# Shaping an antibody interface against PqqD

## The starting design

The starting design is an antibody Fv set against PqqD, a peptide chaperone of pyrroloquinoline quinone biosynthesis from Actinomycetes.

Target sequence: MDSTDRPRLARHVRMTFCRTRQRHILQRPETVVVLNGSGADILALCDGRHTVAEIVAELGARYGTVPGDEVRRFLTRLVARRCVELTHG

Starting design: VH: EVKLEESGGGLVQAGGSMKLSCVASGFTFSNYYMNWVRQSPEKGLEWVAEIRIKPDNYATHYAESVKGRFSISRDDSRSTVYLQMNNLRAEDTGIYYCTRDDGFIGDPFEYWGQGTSVTVSS VL: DIVLTQSPASLAVSPGQRATISCRPSESSESISISEVNWFQQKPGQPPKLLIYAASNLESGVPARFTGSGSGTDFSLNIHPMEEDDIAMYFCQQTDITSYTFGGGTKLEIK

Predicted complex (target, then binder):
């Protein structure tokens, strides 16, 4: 995954807050993926228009230090789960 | 490289107290939920407690078997998670691991320490 | 809470053959169903090691002879070809519900 990639949620994936779990989830037709707190913040910036580099920079402005490698690892796992799609920039 | 090192275990009498520590390195500790998992021959692997991060007001969650007796806490400046164990029982005997999940997904405990042994005698 | 029932409790497999370990979640009284499980390997004196996440995704550095499959009520871990290095305990785990339940474990041996 390159810093110039532009991630977005896959077409049939929706992020919502699950009151029972007290966590954000990604809903797919047949499965859910449970998110930790910072994961929801990353995915809120995944609109197909931000690059990975821009997402890392925005999170850094909010939280101070945000390692780009951790963000890329997270997004790479979600691409493998078909929850996130990439457009190469 | 991610490293987790538990300490503070040992022998303790039933009804006693013990505090475990786990020092973390190789990652941005303050961005990760931390957990304790214990293992015994009788019960196998058993999740014990979770502590979340500052944006979640450090929310904590406990297994029903330890609720009210155990308290998880963290010190982000020292990259350390703690487990205060009170009113210990024989069934609390086991190896206690601290674990980090994959950080942003409530998925598996990807990194584990070597564990610290707790023995509760009657 | 959800109970994860692993079967068999113990399995002996000849080198080069296929080992199959099953994990069955109980029906939950909670409003949330199990959609996926994770698989761990544990060798004596070591902590558990993640093999498979989200039912079928191979963790980095894990050999391709490990495969995970299944959905909903029946999940399996498959090892093919079986090697002596694979002698270990194997555990499934759910993370859909905050209780983070583990299965009881399966001991895998060489026949």
């Amino acid at each position: 995954m390159d810093s110039t990639d532009r991630p977005r949620l896959a077409r049939h994936v929706r992020m919502t807050f699950c009151r029972t779990r007290q966590r954000h989830i990604l809903q797919r037709p047949e499965t859910v993926v449970v998110l930790n707190g910072s994961g929801a913040d990353i995915l809120a910036l995944c609109d197909g228009r931000h690059t990975v580099a821009e997402i890392v920079a925005e999170l850094g402005a909010r939280y101070g230090t945000v390692p780009g490698d951790e963000v890329r690892r997270f997004l790479t796992r979600l691409v493998a789960r078909r929850c996130v799609e990439l457009t190469h920039g | 490289e991610v490293k987790l090192e538990e300490s503070g275990g040992g022998l303790v009498q039933a009804g006693g107290s013990m505090k475990l520590s786990c020092v973390a390195s190789g990652f941005t500790f303050s961005n990760y939920y931390m957990n304790w998992v214990r293992q015994s021959p009788e019960k196998g692997l058993e999740w014990v407690a979770e502590i979340r991060i500052k944006p979640d007001n450090y929310a904590t969650h406990y297994a029903e078997s330890v609720k009210g007796r155990f308290s998880i806490s963290r010190d982000d400046s020292r990259s350390t998670v703690y487990l205060q164990m009170n009113n210990l029982r024989a069934e609390d005997t086991g190896i206690y691991y601290c674990t980090r999940d994959d950080g942003f997904i409530g998925d598996p405990f990807e990194y584990w320490g070597q564990g610290t042994s707790v023995t509760v005698s009657s | 809470d959800i109970v994860l029932t692993q079967s068999p409790a113990s399995l002996a497999v000849s080198p080069g053959q296929r080992a199959t370990i099953s994990c069955r979640p109980s029906e939950s009284s909670e409003s949330i169903s199990i959609s996926e499980v994770n698989w761990f390997q544990q060798k004596p004196g070591q902590p558990p090691k993640l093999l498979i996440y989200a039912a079928s995704n191979l963790e980095s550095g894990v050999p391709a002879r490990f495969t995970g499959s299944g959905s909903g009520t029946d999940f399996s871990l498959n090892i093919h070809p079986m090697e002596e290095d694979d002698i270990a305990m194997y555990f499934c785990q759910q993370t859909d519900i905050t209780s983070y339940t583990f299965g009881g474990g399966t001991k895998l041996e060489i026949k």

Numbering runs sequentially along each chain, not by an antibody convention. Binder residues are marked heavy or light, and all others belong to the target. Every structure and outcome here is a computed prediction that no experiment has checked.

Heavy CDR3 lies along a target strand, making backbone hydrogen bonds to Val34 and Asn36, while heavy Phe104 rests against Ser38, Gly39, Ile42, Glu70 and Phe74. Acidic binder residues face Arg73, Arg77 and Arg81 on a target helix, and other loops reach Arg21 and Arg23. Each candidate is built on, and compared with, the best design so far, called the working design.

## The rim and the strand edge

What would you expect heavy Tyr111Leu to do to binding? Probably nothing, by the prediction. The tyrosine only grazes Arg73, and leucine makes no lasting contact. Nearby, heavy Asp102 trades a backbone hydrogen bond to Arg73 for a salt bridge, and heavy Glu110 loses Arg77. The ring seems dispensable, and the working design is unchanged.

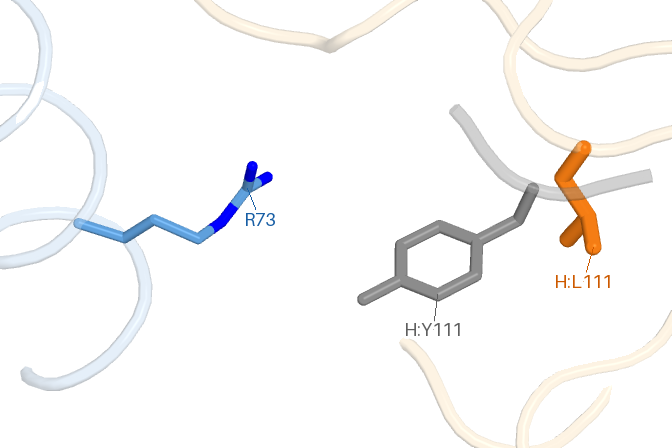
Heavy Tyr111Leu beside Arg73, with the old side chain gray, the new one orange and target residues blue. Dashes in these pictures mark polar contacts in a single prediction; the description keeps to bonds found in a majority of the models.

Is binding enhanced by heavy Glu50Tyr together with light Ser35Asp and light Tyr100Gly? No, it is predicted to diminish. Beforehand, heavy Glu50 sits at the edge of Arg23, light Tyr100 hydrogen-bonds to that arginine, and light Ser35 touches Thr31 and bonds to the Val32 backbone. The candidate has no reliable pose, so its contacts are unknown. Removing polar partners from around Arg23 may hurt, but no single mutation can be blamed, and all are dropped.

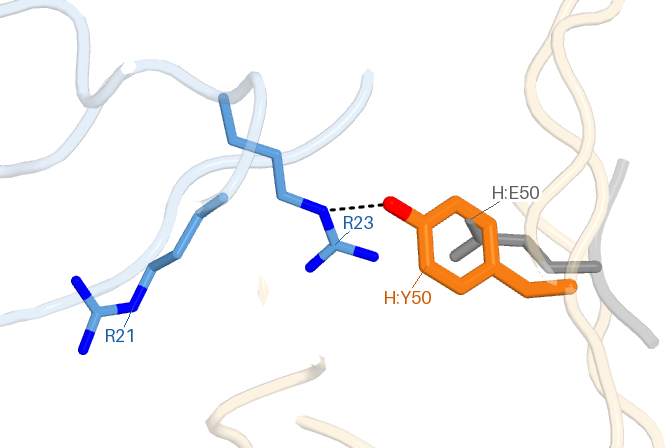
Heavy Glu50Tyr with Arg21 and Arg23.

Does heavy Gly106Asp weaken binding? Yes, the prediction says it does. The glycine pairs backbone to backbone with Val34, and with aspartate the complex cannot be placed with confidence. A carboxylate may be costly to strip of water against this strand, though no trustworthy contacts confirm that. Glycine stays for now.

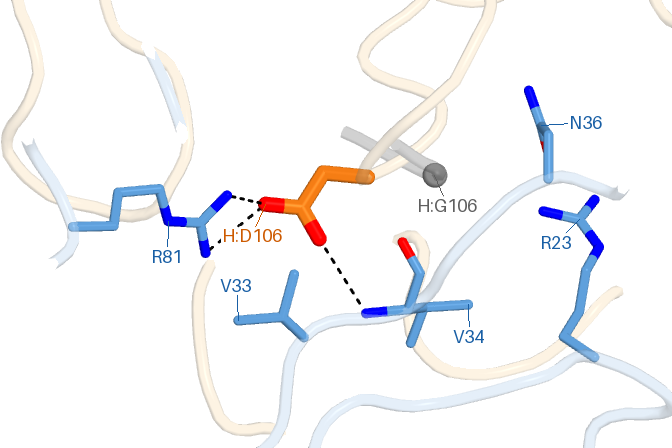
Heavy Gly106Asp among Arg23, Val33, Val34, Asn36 and Arg81.

Would you class heavy Asp101Glu as enhancing, reducing or neutral for affinity? Neutral, as modelled. The longer acid keeps the hydrogen bond to Asn36 and adds a salt bridge to Arg23, as does heavy Glu50. These charge pairs bring no evident gain, perhaps because they only replace favorable contacts with water. The working design keeps aspartate.

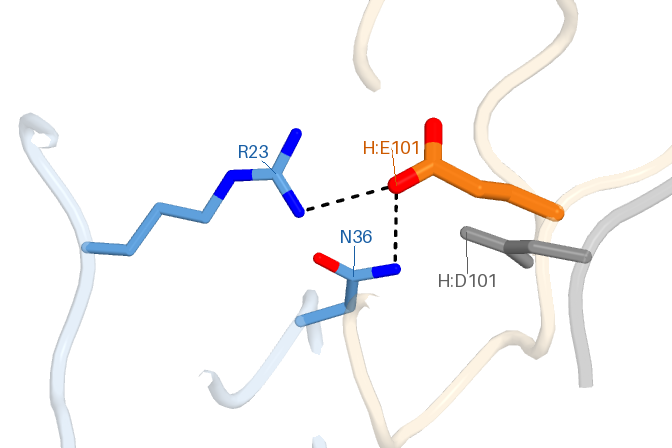
Heavy Asp101Glu with Arg23 and Asn36.

## The light chain and the helical face

What should light Ile34Gln do to the strength of binding? Probably strengthen it, according to the model. Isoleucine has no lasting contact, whereas glutamine brushes Glu30, Thr31 and Val32. Heavy Glu50 gains a salt bridge to Arg23, while light-chain contacts with Thr20, Arg21 and Thr31 are lost elsewhere. A polar amide may suit this edge better than an unused hydrophobic group, but the contacts do not clearly explain the gain. The mutation joins the working design.

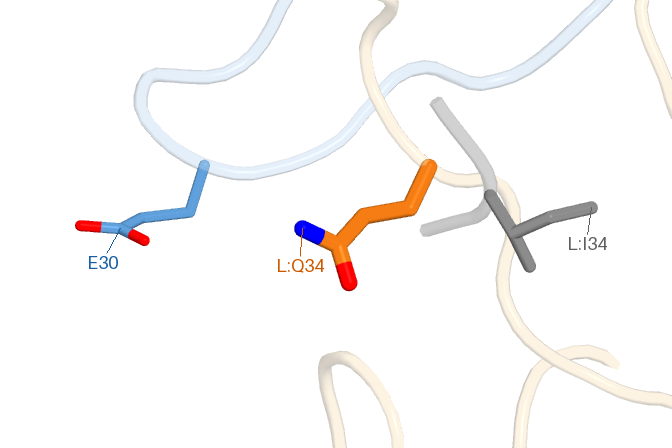
Light Ile34Gln next to Glu30.

Does heavy Phe104Tyr enhance binding? Yes, the computed binding improves. Tyrosine keeps the backbone bond to Asn36 and the same packing on Ser38, Gly39, Ile42, Glu70 and Phe74. Elsewhere, heavy Asp102 forms a salt bridge with Arg73, and light Gln34 and light Glu36 gain hydrogen bonds with Thr31. The hydroxyl has no identified partner, so the benefit may come from a subtle reseating of the interface. Tyrosine is carried forward.

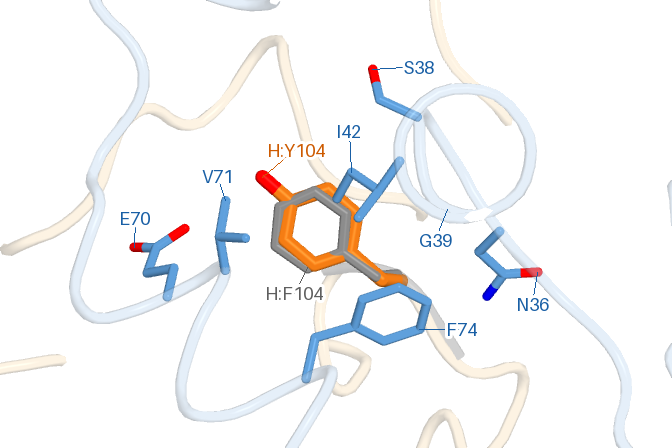
Heavy Phe104Tyr among Asn36, Ser38, Gly39, Ile42, Glu70, Val71 and Phe74.

Do heavy Gly103Met, heavy Asp107Glu and light Tyr53Phe together weaken binding? No, they are predicted to strengthen it. Where glycine only skims Asn36 and Gly37, methionine packs on Pro67 and Glu70. Heavy Glu107 barely reaches Arg81, giving up the aspartate's salt bridge. The framework ring at light 53 moves from Arg77 to Ala80 and Arg81, and heavy Tyr104 picks up Val71. Broader nonpolar packing plausibly outweighs the lost charge pair, although the credit cannot be divided. The whole set is kept.

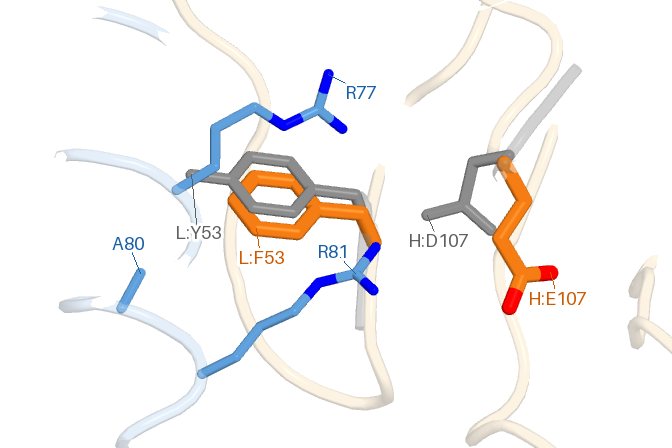
Light Tyr53Phe and heavy Asp107Glu with Arg77, Ala80 and Arg81.

## Around Asn36 and the arginines

Is heavy Tyr33Phe with heavy Gly106Tyr enhancing, reducing or neutral? Strongly affinity-reducing, in the prediction. Heavy Phe33 still packs on Arg23 and Asn36, but without a hydroxyl it loses the bond to the Gly37 backbone. Heavy Tyr106 keeps the Val34 backbone pairing and adds packing on Val34 and Asn36, while light Tyr100 loses its bond to Arg23. The missing hydroxyl, crowding by the new ring, or both could be responsible. Neither mutation is kept.

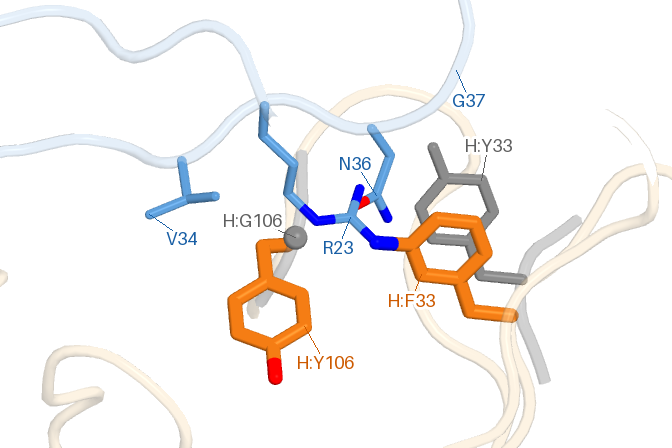
Heavy Gly106Tyr and heavy Tyr33Phe with Arg23, Val34, Asn36 and Gly37.

What would you expect from heavy Asp102Glu? Probably stronger binding, going by the model. Both acids bond to Asn36 through the backbone and pair with Arg73, and both sit near the like charge of Glu70. Glutamate also packs on Arg77 and forms a salt bridge with it. The extra methylene seems to let the acid span the helix arginines, and it enters the working design.

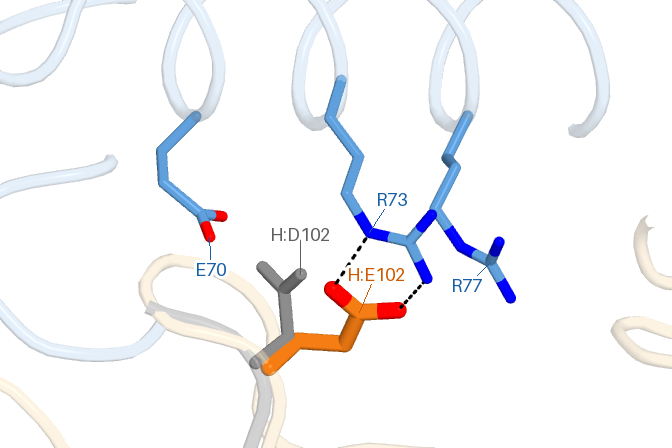
Heavy Asp102Glu with Glu70, Arg73 and Arg77.

Is binding enhanced by heavy Arg52Gln? No, it is computed to be essentially unaltered. Arginine bonds to the backbones of Arg21 and Gln22 and packs on Arg23 despite their shared charge. Glutamine touches these only lightly. Relief from repulsion and new salt bridges, heavy Glu50 to Arg21 and light Glu36 to Arg82, may offset the lost bonds. Arginine stays.

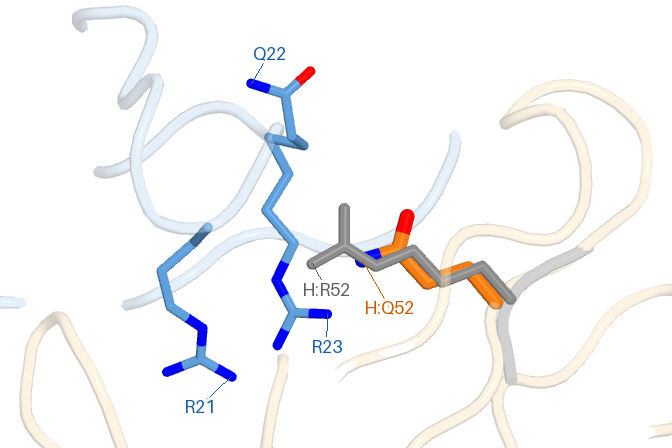
Heavy Arg52Gln beside Arg21, Gln22 and Arg23.

Does heavy Gly106Thr with heavy Glu110Ile weaken binding? No, the model has it strengthening. Threonine preserves the Val34 backbone pairing, packs on Val34, and hydrogen-bonds to Arg23, Asn36 and the Val34 backbone. Isoleucine surrenders the glutamate's salt bridge to Arg73 and only skirts the helix. Heavy Glu107 takes over Arg77 from heavy Glu102, heavy Ile105 gains Val33, and light Tyr100 lets go of Arg23. A small, uncharged hydroxyl side chain may fit where aspartate and tyrosine seemingly do not, but threonine is never tested alone. Both mutations are carried forward.

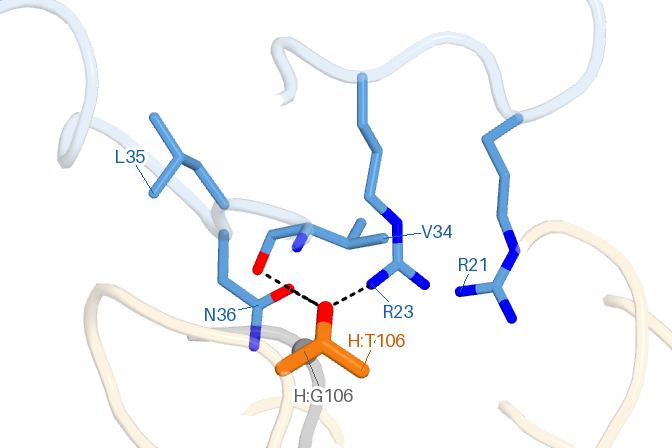
Heavy Gly106Thr among Arg21, Arg23, Val34, Leu35 and Asn36.

How would you classify heavy Glu50Ile: enhancing, reducing or neutral? Its predicted effect is neutral. The salt bridge to Arg23 gives way to a glancing contact. The light chain gains a backbone bond to Val32 and packing on Thr20, while contacts with Arg21 and Thr31 are lost. This charge pair appears replaceable, and the working design retains glutamate.

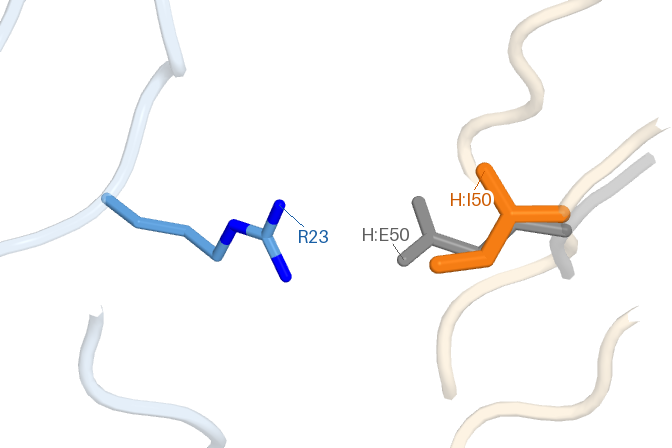
Heavy Glu50Ile beside Arg23.

## The tip of heavy CDR3 and its surroundings

What is heavy Tyr104Leu likely to do to binding? Weaken it greatly, the model predicts. Leucine keeps the Asn36 backbone bond and packs on Ser38, Gly39, Ile42 and Phe74, but it no longer reaches Glu70 or Val71. Being hydrophobic is apparently not enough, as this site seems to need the length and flat face of an aromatic ring. Tyrosine stays.

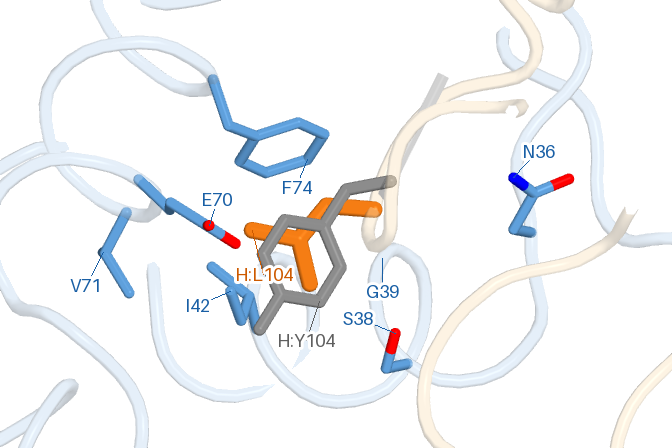
Heavy Tyr104Leu among Asn36, Ser38, Gly39, Ile42, Glu70, Val71 and Phe74.

Is binding enhanced when heavy Asp101Gly accompanies heavy Tyr104Leu? No, predicted binding is greatly diminished. Glycine loses the hydrogen bond to Asn36, and the pose shifts. Leucine now lies on Phe74 and Leu78, while heavy Met103 leaves Pro67 to take over the contacts with Asn36 and Ile42. Heavy Tyr33 loses Gly37, and heavy Glu102 loses Arg73. The aspartate may help hold the loop in register, but leucine alone already causes a large predicted loss. The candidate is set aside.

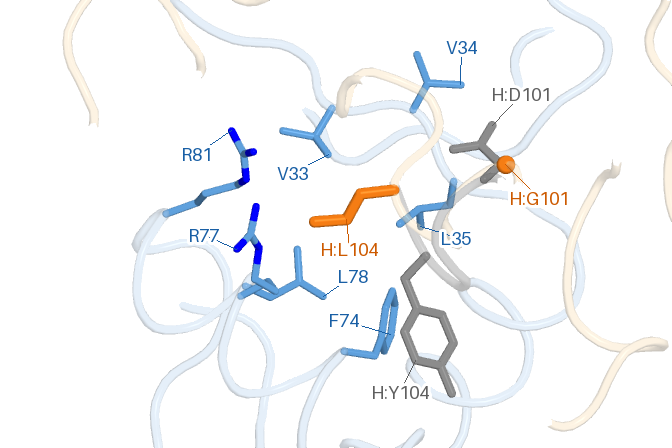
Heavy Tyr104Leu and heavy Asp101Gly, with the old binder laid onto the new pose, near Val33, Val34, Leu35, Phe74, Arg77, Leu78 and Arg81.

Does heavy Tyr104Pro with heavy Ile105Glu weaken binding? Yes, and by a wide predicted margin. Proline touches much of the tyrosine's site but, lacking a backbone NH, loses the pairing with Asn36. Glutamate gains a salt bridge to Arg77 while abandoning isoleucine's packing on Val33 and Phe74 and its backbone bond to Asn36. Heavy Met103 also leaves Pro67 and Glu70. A charge pair seems a poor exchange for this central packing and backbone bonding, and neither mutation is kept.

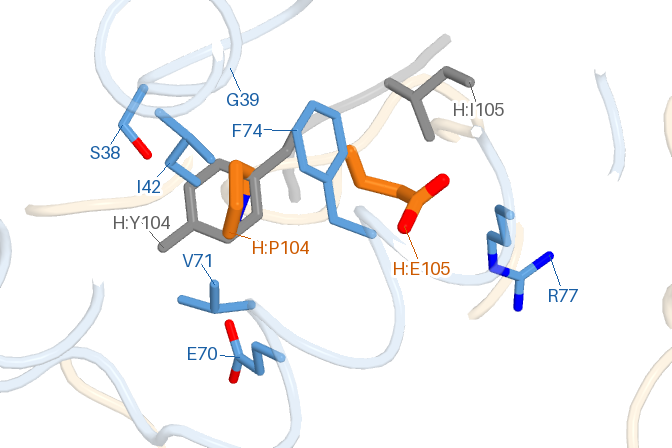
Heavy Tyr104Pro and heavy Ile105Glu with Ser38, Gly39, Ile42, Glu70, Val71, Phe74 and Arg77.

Are heavy Arg52Gln, heavy Asp101Asn and light Ser33Leu together enhancing, reducing or neutral? Affinity-reducing, as computed. Glutamine again gives up the bonds to the Arg21 and Gln22 backbones, and asparagine loses the aspartate's bond to Asn36. Leucine packs on Glu30 and Val32, where serine has no lasting contact. Heavy Thr106 also loses its bond to Asn36, and heavy Glu107 loses Arg77. Since heavy Arg52Gln alone is neutral in an earlier working design, a disrupted network around Asn36 is a reasonable but unproven explanation. The working design stands.

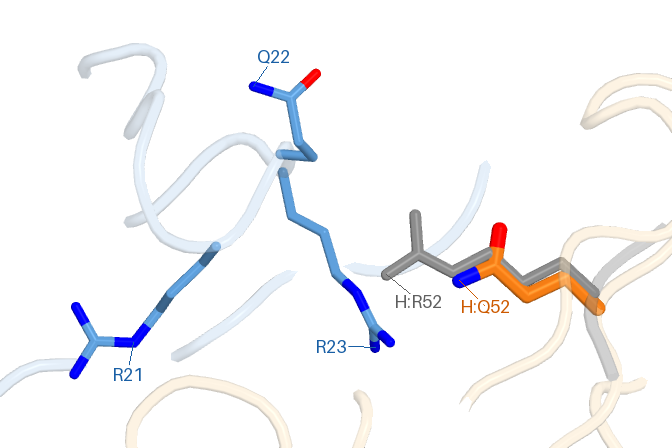
Heavy Arg52Gln with Arg21, Gln22 and Arg23.

## The final design and what the target wants

The best design overall carries heavy Asp102Glu, Gly103Met, Phe104Tyr, Gly106Thr, Asp107Glu and Glu110Ile, with light Ile34Gln and Tyr53Phe. It is predicted to bind far better than the starting design, and its interface is modelled with confidence.

Final design: VH: EVKLEESGGGLVQAGGSMKLSCVASGFTFSNYYMNWVRQSPEKGLEWVAEIRIKPDNYATHYAESVKGRFSISRDDSRSTVYLQMNNLRAEDTGIYYCTRDEMYITEPFIYWGQGTSVTVSS VL: DIVLTQSPASLAVSPGQRATISCRPSESSESISQSEVNWFQQKPGQPPKLLIFAASNLESGVPARFTGSGSGTDFSLNIHPMEEDDIAMYFCQQTDITSYTFGGGTKLEIK

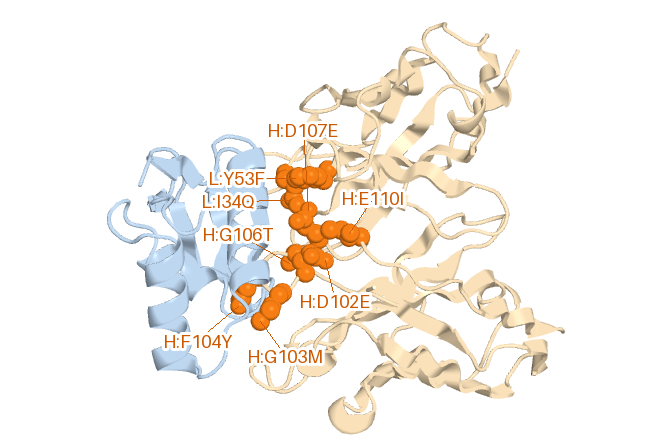
The whole final complex, with the target pale blue, the binder pale orange and side chains that differ from the start shown as orange spheres.

The predictions favor a heavy CDR3 that bonds through its backbone to Val34 and Asn36 and places an aromatic ring, preferably tyrosine, at heavy 104 against Ile42, Val71 and Phe74. The best combination flanks that ring with nonpolar side chains at heavy 103 and 105 and a small hydroxyl side chain at heavy 106. It also keeps an acid at heavy 101 for Asn36 and the heavy Tyr33 hydroxyl for Gly37.

Along the arginine-rich helix, the predictions favor glutamate at heavy 102, alongside glutamate at heavy 107 and phenylalanine at light 53. Near Thr31 and Val32, they favor glutamine at light 34. Heavy 50, 52 and 111 each tolerate the single substitution tried.

They argue against leucine at heavy 104 and aspartate at heavy 106. On the weaker evidence of combined mutations, they also discourage proline at heavy 104, charge at heavy 105, bulk at heavy 106 and loss of the acid at heavy 101. Above all, they favor preserving the central packing and the bonds around Asn36 over adding another salt bridge.